# Mutating a nanobody against a bacterial NIPSNAP domain-containing protein

The site on this bacterial NIPSNAP domain-containing protein posed a problem of mixed chemistry. Its helices and strands interleave charged, small polar and hydrophobic side chains, so a binder has to cover the nonpolar patches without leaving nearby charges buried and unpaired.

Target sequence: MIVEERIYRIRGGKMQEYLKLVREEGIAIQAPILGNLIGYFVTDIGPLSQVIHMWGYASLDDRAERRGKLAEDQRWQAFIPRLSVLIESSENRILLPTDFSPLR

Starting nanobody sequence: QVQLVESGGGLVQAGGSLRLSCAASRYDLSVYTVAWFRRAPGKEREFVAAIIFNGGSTYYADSVKGRFTISRDHAKNTVSLQMNSLRPEDTAVYYCAITDPNHRLERPRLWDYWGQGTRVTVSA

Residues are numbered sequentially along each chain, not by an antibody scheme. All structures and outcomes here were predicted computationally, and none was tested by experiment.

In the starting model, the binder's CDR1 and CDR2 loops rested against target A71, P81 and S84, while CDR3 spanned the helix carrying target R63 and R67 and the strand carrying S90, N92 and I94. Each step mutated the running best, initially this design.

## 1. D112Y

Engineered into the running best, the D112Y mutation loosened predicted binding. Binder D112, in CDR3, had formed salt bridges with target R63 and R67, and with tyrosine there the binder could not be placed reliably. A bulky neutral ring was probably a poor substitute for a carboxylate beside these arginines. D112 was kept.

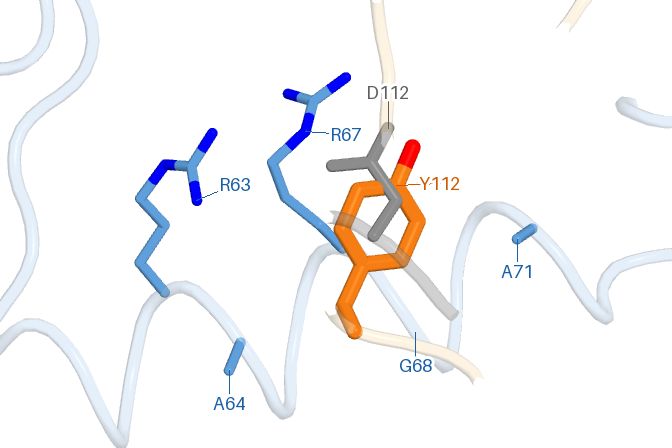
D112Y near target R63, A64 and R67, with the old side chain in gray, the new one in orange and target residues in blue. Dashes in these pictures mark polar contacts in a single prediction; the text follows the consensus of the predictions, so the two can differ.

## 2. Y27R + D100E + N102L

The binder was changed by Y27R + D100E + N102L, and modelled binding was impaired. Binder Y27 had rested on target A71, D100 had grazed target R6, Y8, R67 and W76, and the N102 backbone had hydrogen-bonded to target S90. The variant's binding mode was uncertain, and no single mutation could be blamed. The starting design stayed.

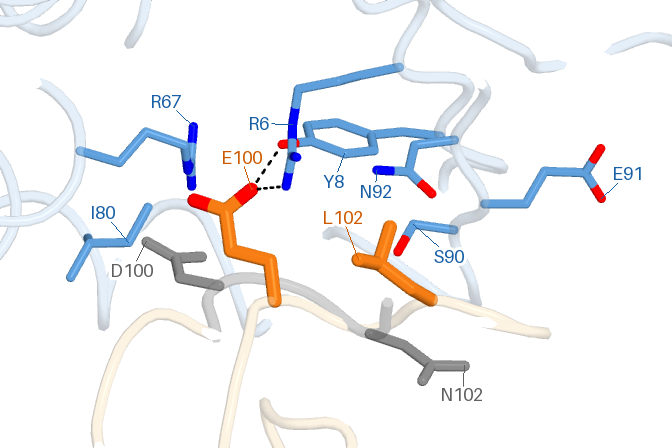
D100E and N102L with target R6, Y8, R67 and S90.

## 3. N54H

According to the prediction, the N54H variant bound worse than the running best. Binder N54, in CDR2, had only skimmed target R11, S84, V85 and I87, yet histidine left the complex poorly defined. Such light contacts did not explain the loss, although the larger ring may have disturbed the loop. N54 was retained.

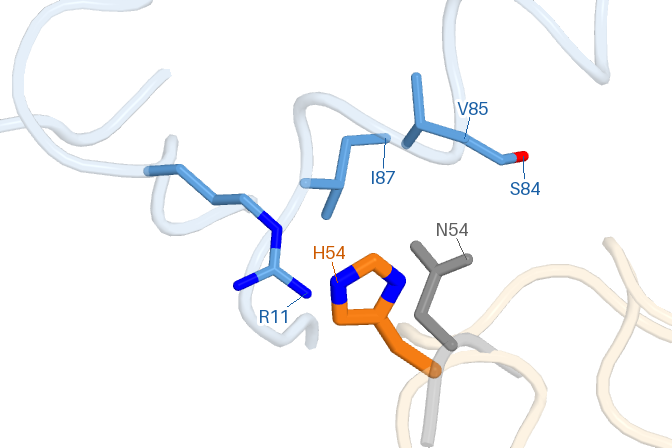
N54H, with the variant laid onto the earlier design's pose, beside target R11, S84, V85 and I87.

## 4. L110Q

Scoring L110Q suggested better predicted binding. Binder L110, in CDR3, had lain against target I94, its backbone hydrogen-bonded to target R63. Glutamine met target N92 instead, a plausible partner for a polar amide. Elsewhere, binder R26 gained a salt bridge with target E72 and binder H103 reached target S89, so the benefit may have been partly indirect. This variant became the running best.

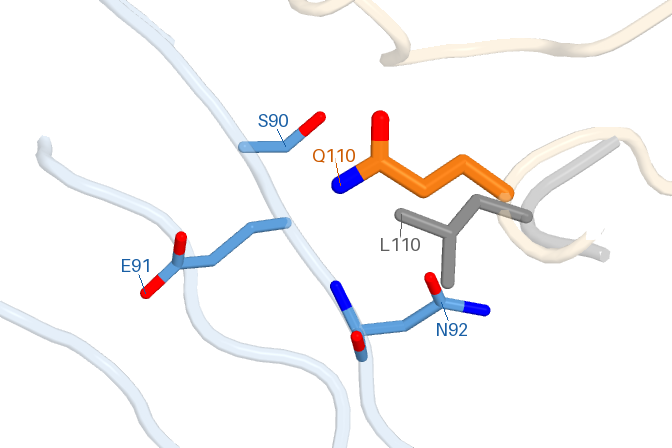
L110Q, with the old binder laid onto the new pose, beside target S90, E91 and N92.

## 5. Y27F + P101I + Q110L

Introduced together, Y27F + P101I + Q110L tightened predicted binding. Binder Y27 had hydrogen-bonded to the target G68 backbone and touched A71 and E72, whereas F27 leaned on target Q77. Binder I101 lay against target S90, where proline had made a backbone hydrogen bond. The restored L110 exchanged target N92 for its earlier contacts with R63 and I94.

The pose shifted, separating binder R26 from target E72 and binder Y32 from target Q77. Added hydrophobic contact may have compensated, though the contributions could not be separated. All three mutations were carried forward.

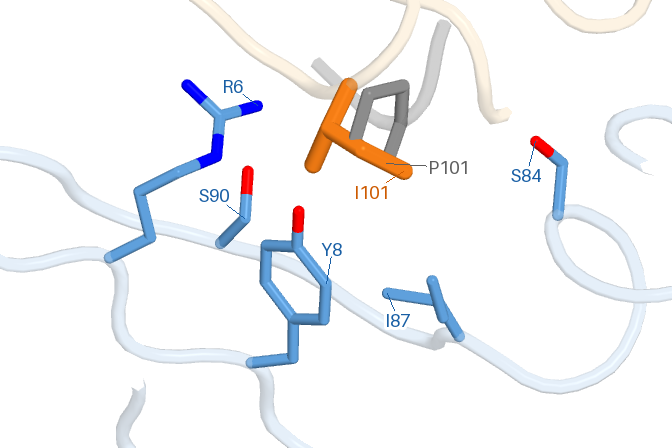
P101I among target R6, Y8, S84, I87 and S90.

## 6. F27T + D100M

The binder was changed by F27T + D100M, and a large impairment of computed binding followed. Binder F27 had contacted target Q77, and D100 by now formed salt bridges with target R6 and R67. No dependable complex emerged. Methionine cannot pair with those charges and threonine offers less surface than a ring, so either could have hurt. Neither was kept.

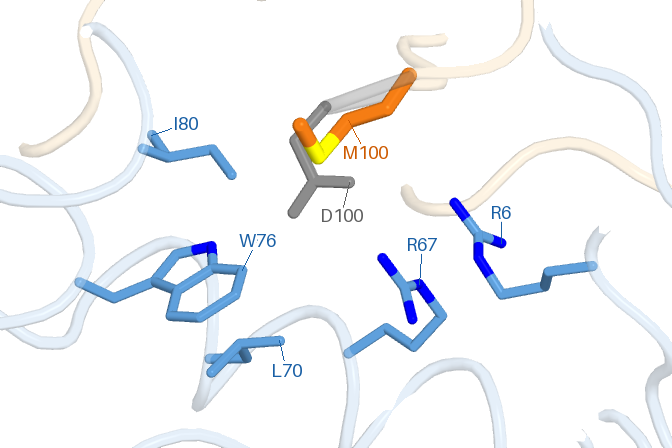
D100M with target R6, R67, L70, W76 and I80.

## 7. L105V + R109K

According to the prediction, the L105V + R109K variant bound far better than the running best. Binder R109, in CDR3, had only brushed target L60. Lysine settled against L60, formed a salt bridge with target D61 and hydrogen-bonded through its backbone to target R63. Binder L105 had lacked a steady partner, and V105 just reached target N92.

Binder Q3 also gained a hydrogen bond to target Q77, H103 met target E91, and D112 paired its backbone with that of target G68. The contacts pointed to the slimmer lysine fitting this helix better, but neither mutation was tested alone. Both entered the running best.

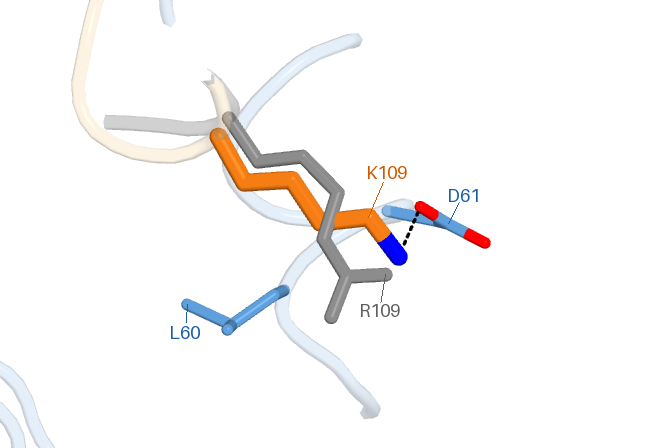
R109K beside target L60 and D61.

## 8. F27Y + L110Q

Scoring F27Y + L110Q suggested much poorer predicted binding. Either ring at binder position 27 rested on target A71, but Q110 gave up target I94 without finding a stable replacement. Binder K109 lost its salt bridge to target D61, and contacts between binder I101 and target R6 and between binder D112 and target G68 lapsed, despite gains elsewhere. L110Q had helped in step 4, so its effect may depend on the surrounding sequence. The pair was dropped.

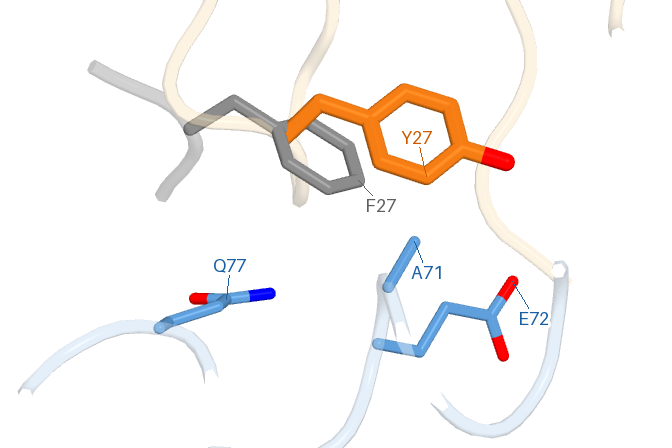
F27Y near target A71, E72 and Q77.

## 9. F27Y + I101F + H103I

Built into the running best, F27Y + I101F + H103I greatly loosened modelled binding. Binder F27 had covered target A71, I101 had nestled among target R6, S90, E91 and N92, and H103 had paired its backbone with target S90. The variant had no trustworthy placement. Phenylalanine may have crowded the space that isoleucine filled, but this was not isolated. The running best stood.

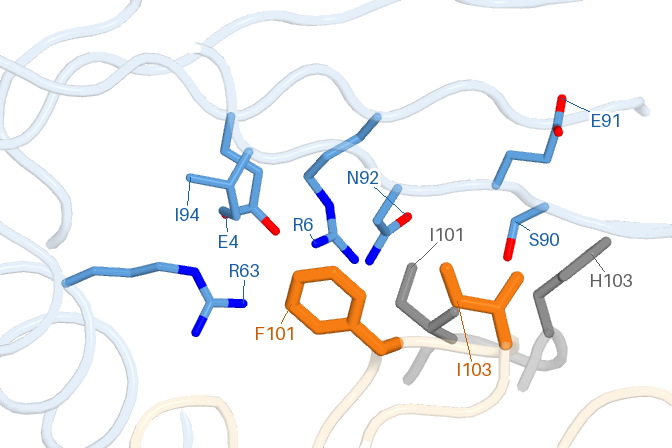
I101F and H103I with target R6, S90, E91 and N92.

## 10. R26Q + R107V + Y113W

The binder received R26Q + R107V + Y113W, and predicted binding was severely impaired. Binder Q26 made a backbone hydrogen bond to target Q77, which arginine had only grazed. V107 lost a faint contact with target L60, and the ring at binder position 113 moved from target E72 to G68, with binder V2 meeting E72 instead. Binder Q3, V31 and K109 lost their links to target Q77, S84 and D61, respectively, which probably outweighed the gains. None of the mutations was kept.

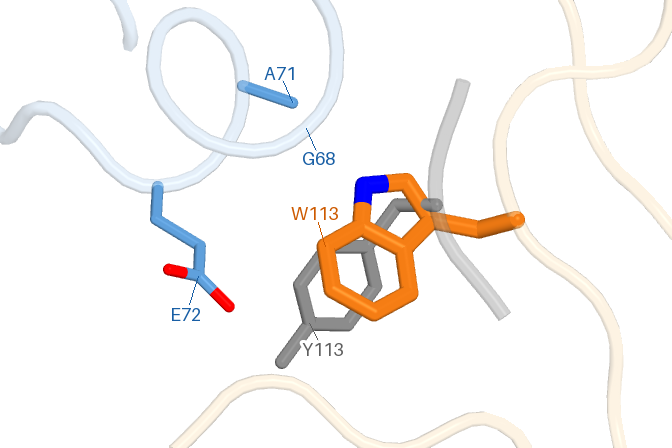
Y113W beside target G68, A71 and E72.

## 11. H103I + K109G + L110Y

The H103I + K109G + L110Y variant was predicted to bind far worse than the running best. The replaced binder residues had engaged target S90 and E91 (H103), L60, D61 and R63 (K109), and I94 (L110). Afterwards, the binder's position was unresolved. Glycine necessarily removed the charge that had paired with D61, though all three mutations may have contributed. They were discarded.

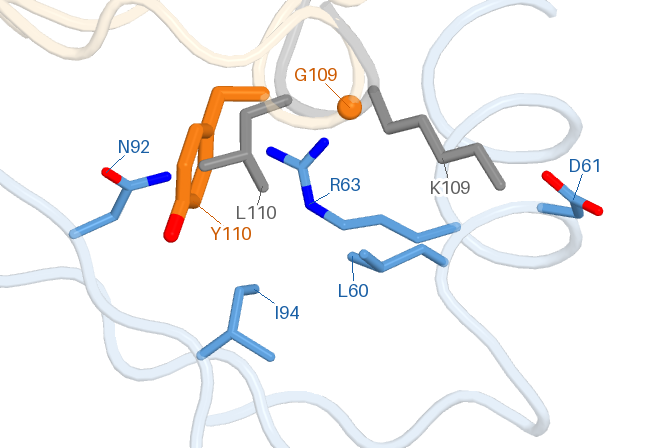
L110Y and K109G, with the variant laid onto the earlier design's pose, near target L60, D61, R63 and I94.

## 12. N54P

Scoring N54P suggested much weaker computed binding. Glancing contacts with target R11, S84 and I87 gave way to an equally light one with E88. Over in CDR3, binder I101 lost its packing against target R6, S90 and E91. Proline restricts the backbone and may have altered how the neighbouring loops sat. As with histidine in step 3, the result was consistent with a structural role for N54, which stayed.

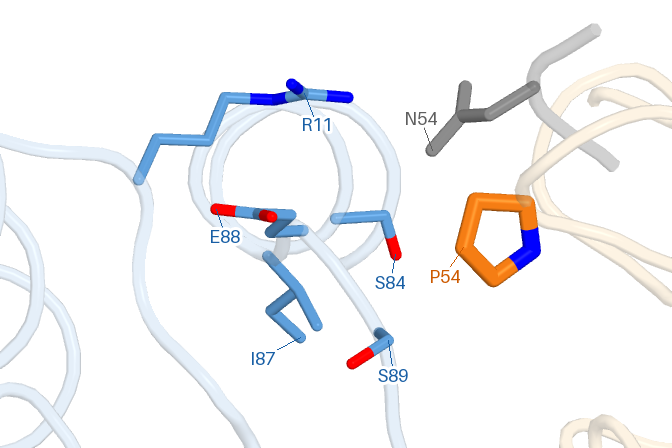
N54P with target R11, S84, I87 and E88.

## 13. H103R

Engineered into the running best, H103R loosened predicted binding. Binder H103 had touched target E91 and shared a backbone-to-backbone hydrogen bond with target S90. Arginine contacted both residues and added a salt bridge to E91, but the backbone bond disappeared. A charge pair on a flexible side chain apparently did not repay that loss. H103 was retained.

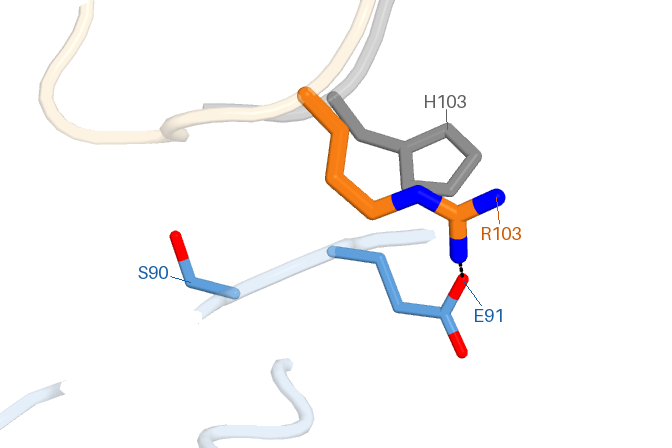
H103R beside target S90 and E91.

## 14. F27N

The binder was changed by F27N, and modelled binding fell sharply. Binder F27 had lain over target A71, and with asparagine no reliable arrangement was found. Alanine's methyl group offers an amide nothing to hydrogen-bond with, so the loss of a broad nonpolar surface was a likely cause. F27 stayed.

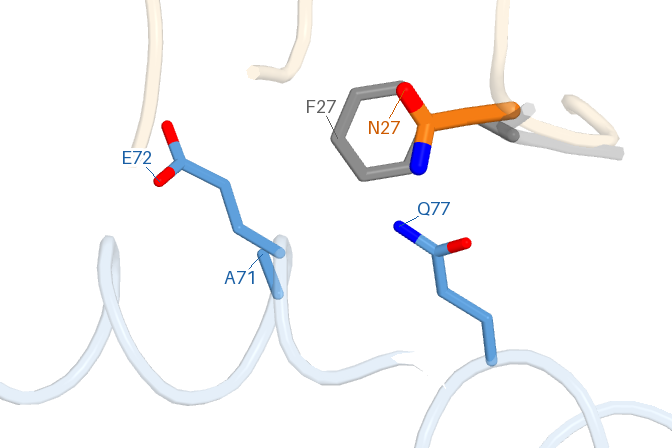
F27N near target A71, E72 and Q77.

## 15. F27Y + I101V + D112N

According to the prediction, F27Y + I101V + D112N bound far worse than the running best. Binder F27 had met target A71, I101 had fitted between target R6 and the S90 strand, and D112 had bridged to target R63 and R67. The new contacts were too uncertain to read. Removing the charge at 112 echoed step 1, although the shorter valine or added hydroxyl could also have mattered. Nothing was carried forward.

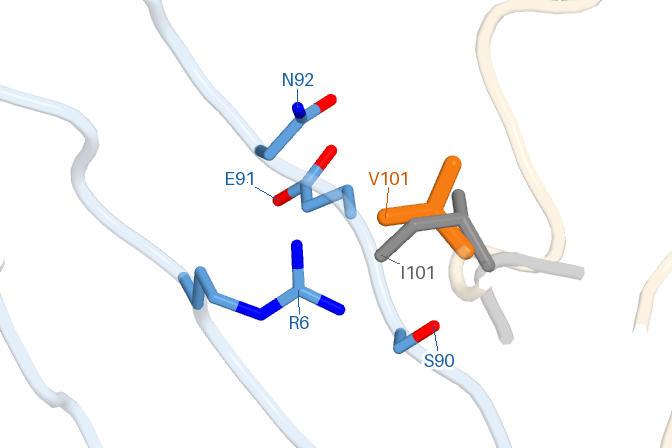
I101V among target R6, S90, E91 and N92.

## 16. F27Y + V31I + H103I

Scoring F27Y + V31I + H103I suggested far poorer predicted binding. Binder Y27 stayed on target A71, I31 kept target P81 but lost S84, and I103 kept target E91 but lost the backbone bond to S90. Binder Q3, I101 and D112 also lost contacts with target Q77, R6 and G68, respectively. The disturbance appeared to spread across the interface, and the set was rejected.

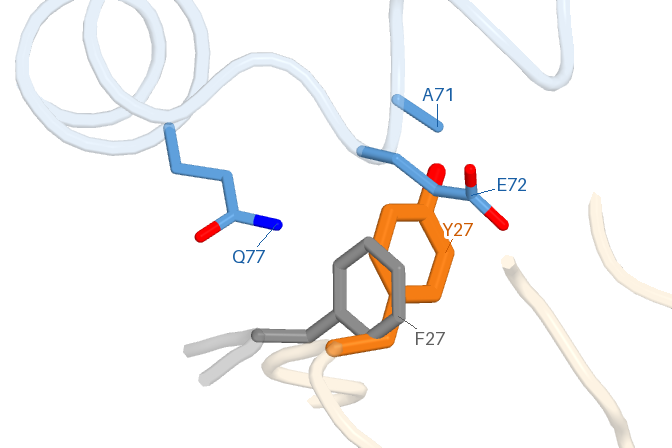
F27Y with target A71, E72 and Q77.

## 17. R26D + I101L + L110Q

Added to the running best, R26D + I101L + L110Q greatly weakened computed binding. Binder position 26 remained at the fringe of target Q77, L101 kept isoleucine's partners, and Q110 traded target I94 for a hydrogen bond to N92. Binder F27 slid from target A71 to Q77 and V2 reached target E72, while binder Q3 lost target Q77 and V31 lost target S84. The new contacts seemed insufficient to replace the old, and the running best was unchanged.

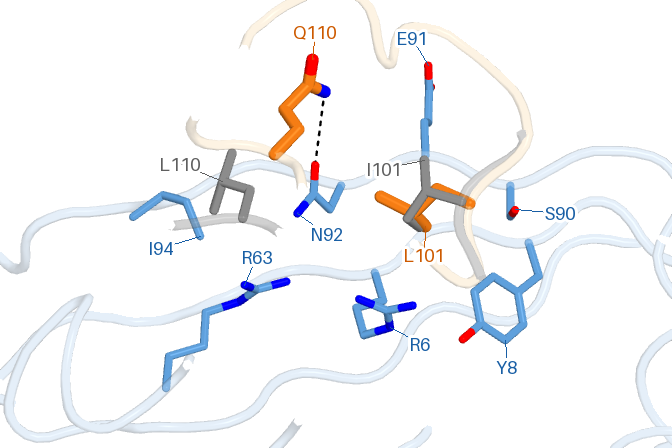
I101L and L110Q with target R6, S90, N92 and I94.

## 18. H103I

The binder was changed by H103I alone, and predicted binding was heavily impaired. Isoleucine still touched target E91, and binder F27 gained contact with target Q77, but the backbone bond to target S90 was lost, as with arginine. Isoleucine's branching may have hindered that pairing, and it offered no salt bridge in return. This mutation could have accounted for much of the loss in steps 9, 11 and 16. It was not kept.

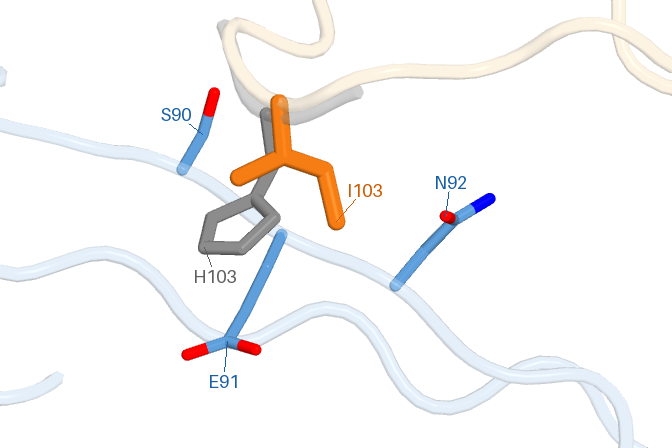
H103I beside target S90, E91 and N92.

## The resulting design

The overall best was the design from step 7, which differed from the start by Y27F + P101I + L105V + R109K. It was predicted to bind far better than the start, with a confidently modelled interface.

Final nanobody sequence: QVQLVESGGGLVQAGGSLRLSCAASRFDLSVYTVAWFRRAPGKEREFVAAIIFNGGSTYYADSVKGRFTISRDHAKNTVSLQMNSLRPEDTAVYYCAITDINHRVERPKLWDYWGQGTRVTVSA

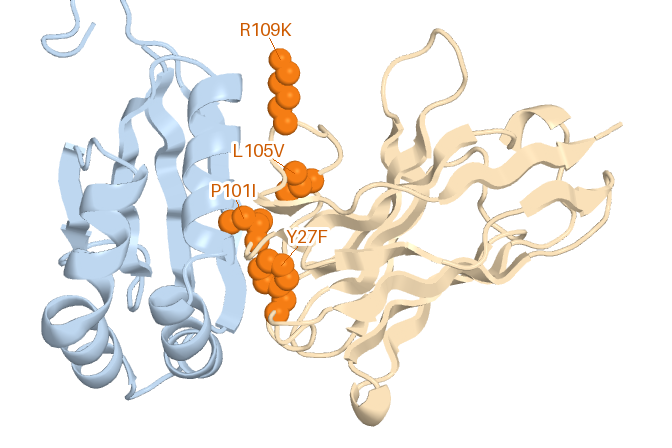
The whole final complex, with the target in pale blue, the binder in pale orange and side chains that differ from the start as orange spheres.

## What this target wants from a binder

The predictions favored a CDR3 that matched the target's charges: binder D100 against target R6 and R67, binder D112 against target R63 and R67, and binder K109 lying along target L60 to reach D61. Along the target strand, they favored isoleucine at binder position 101, N102 and H103 hydrogen-bonded to the target S90 backbone, and, in the final setting, leucine at binder position 110 against target I94. In CDR1, they favored nonpolar surface, with F27 on target A71, V31 on target P81 and S84, and Y32 on target I80. The retained mutations arrived in groups, so their individual benefits remained inferences.

The predictions argued against neutralizing binder D112 and probably D100, placing a small polar residue at 27, or replacing N54 with histidine or proline despite its sparse contacts. At binder position 103, they favored keeping histidine and its backbone pairing with the target strand, even over gaining a salt bridge.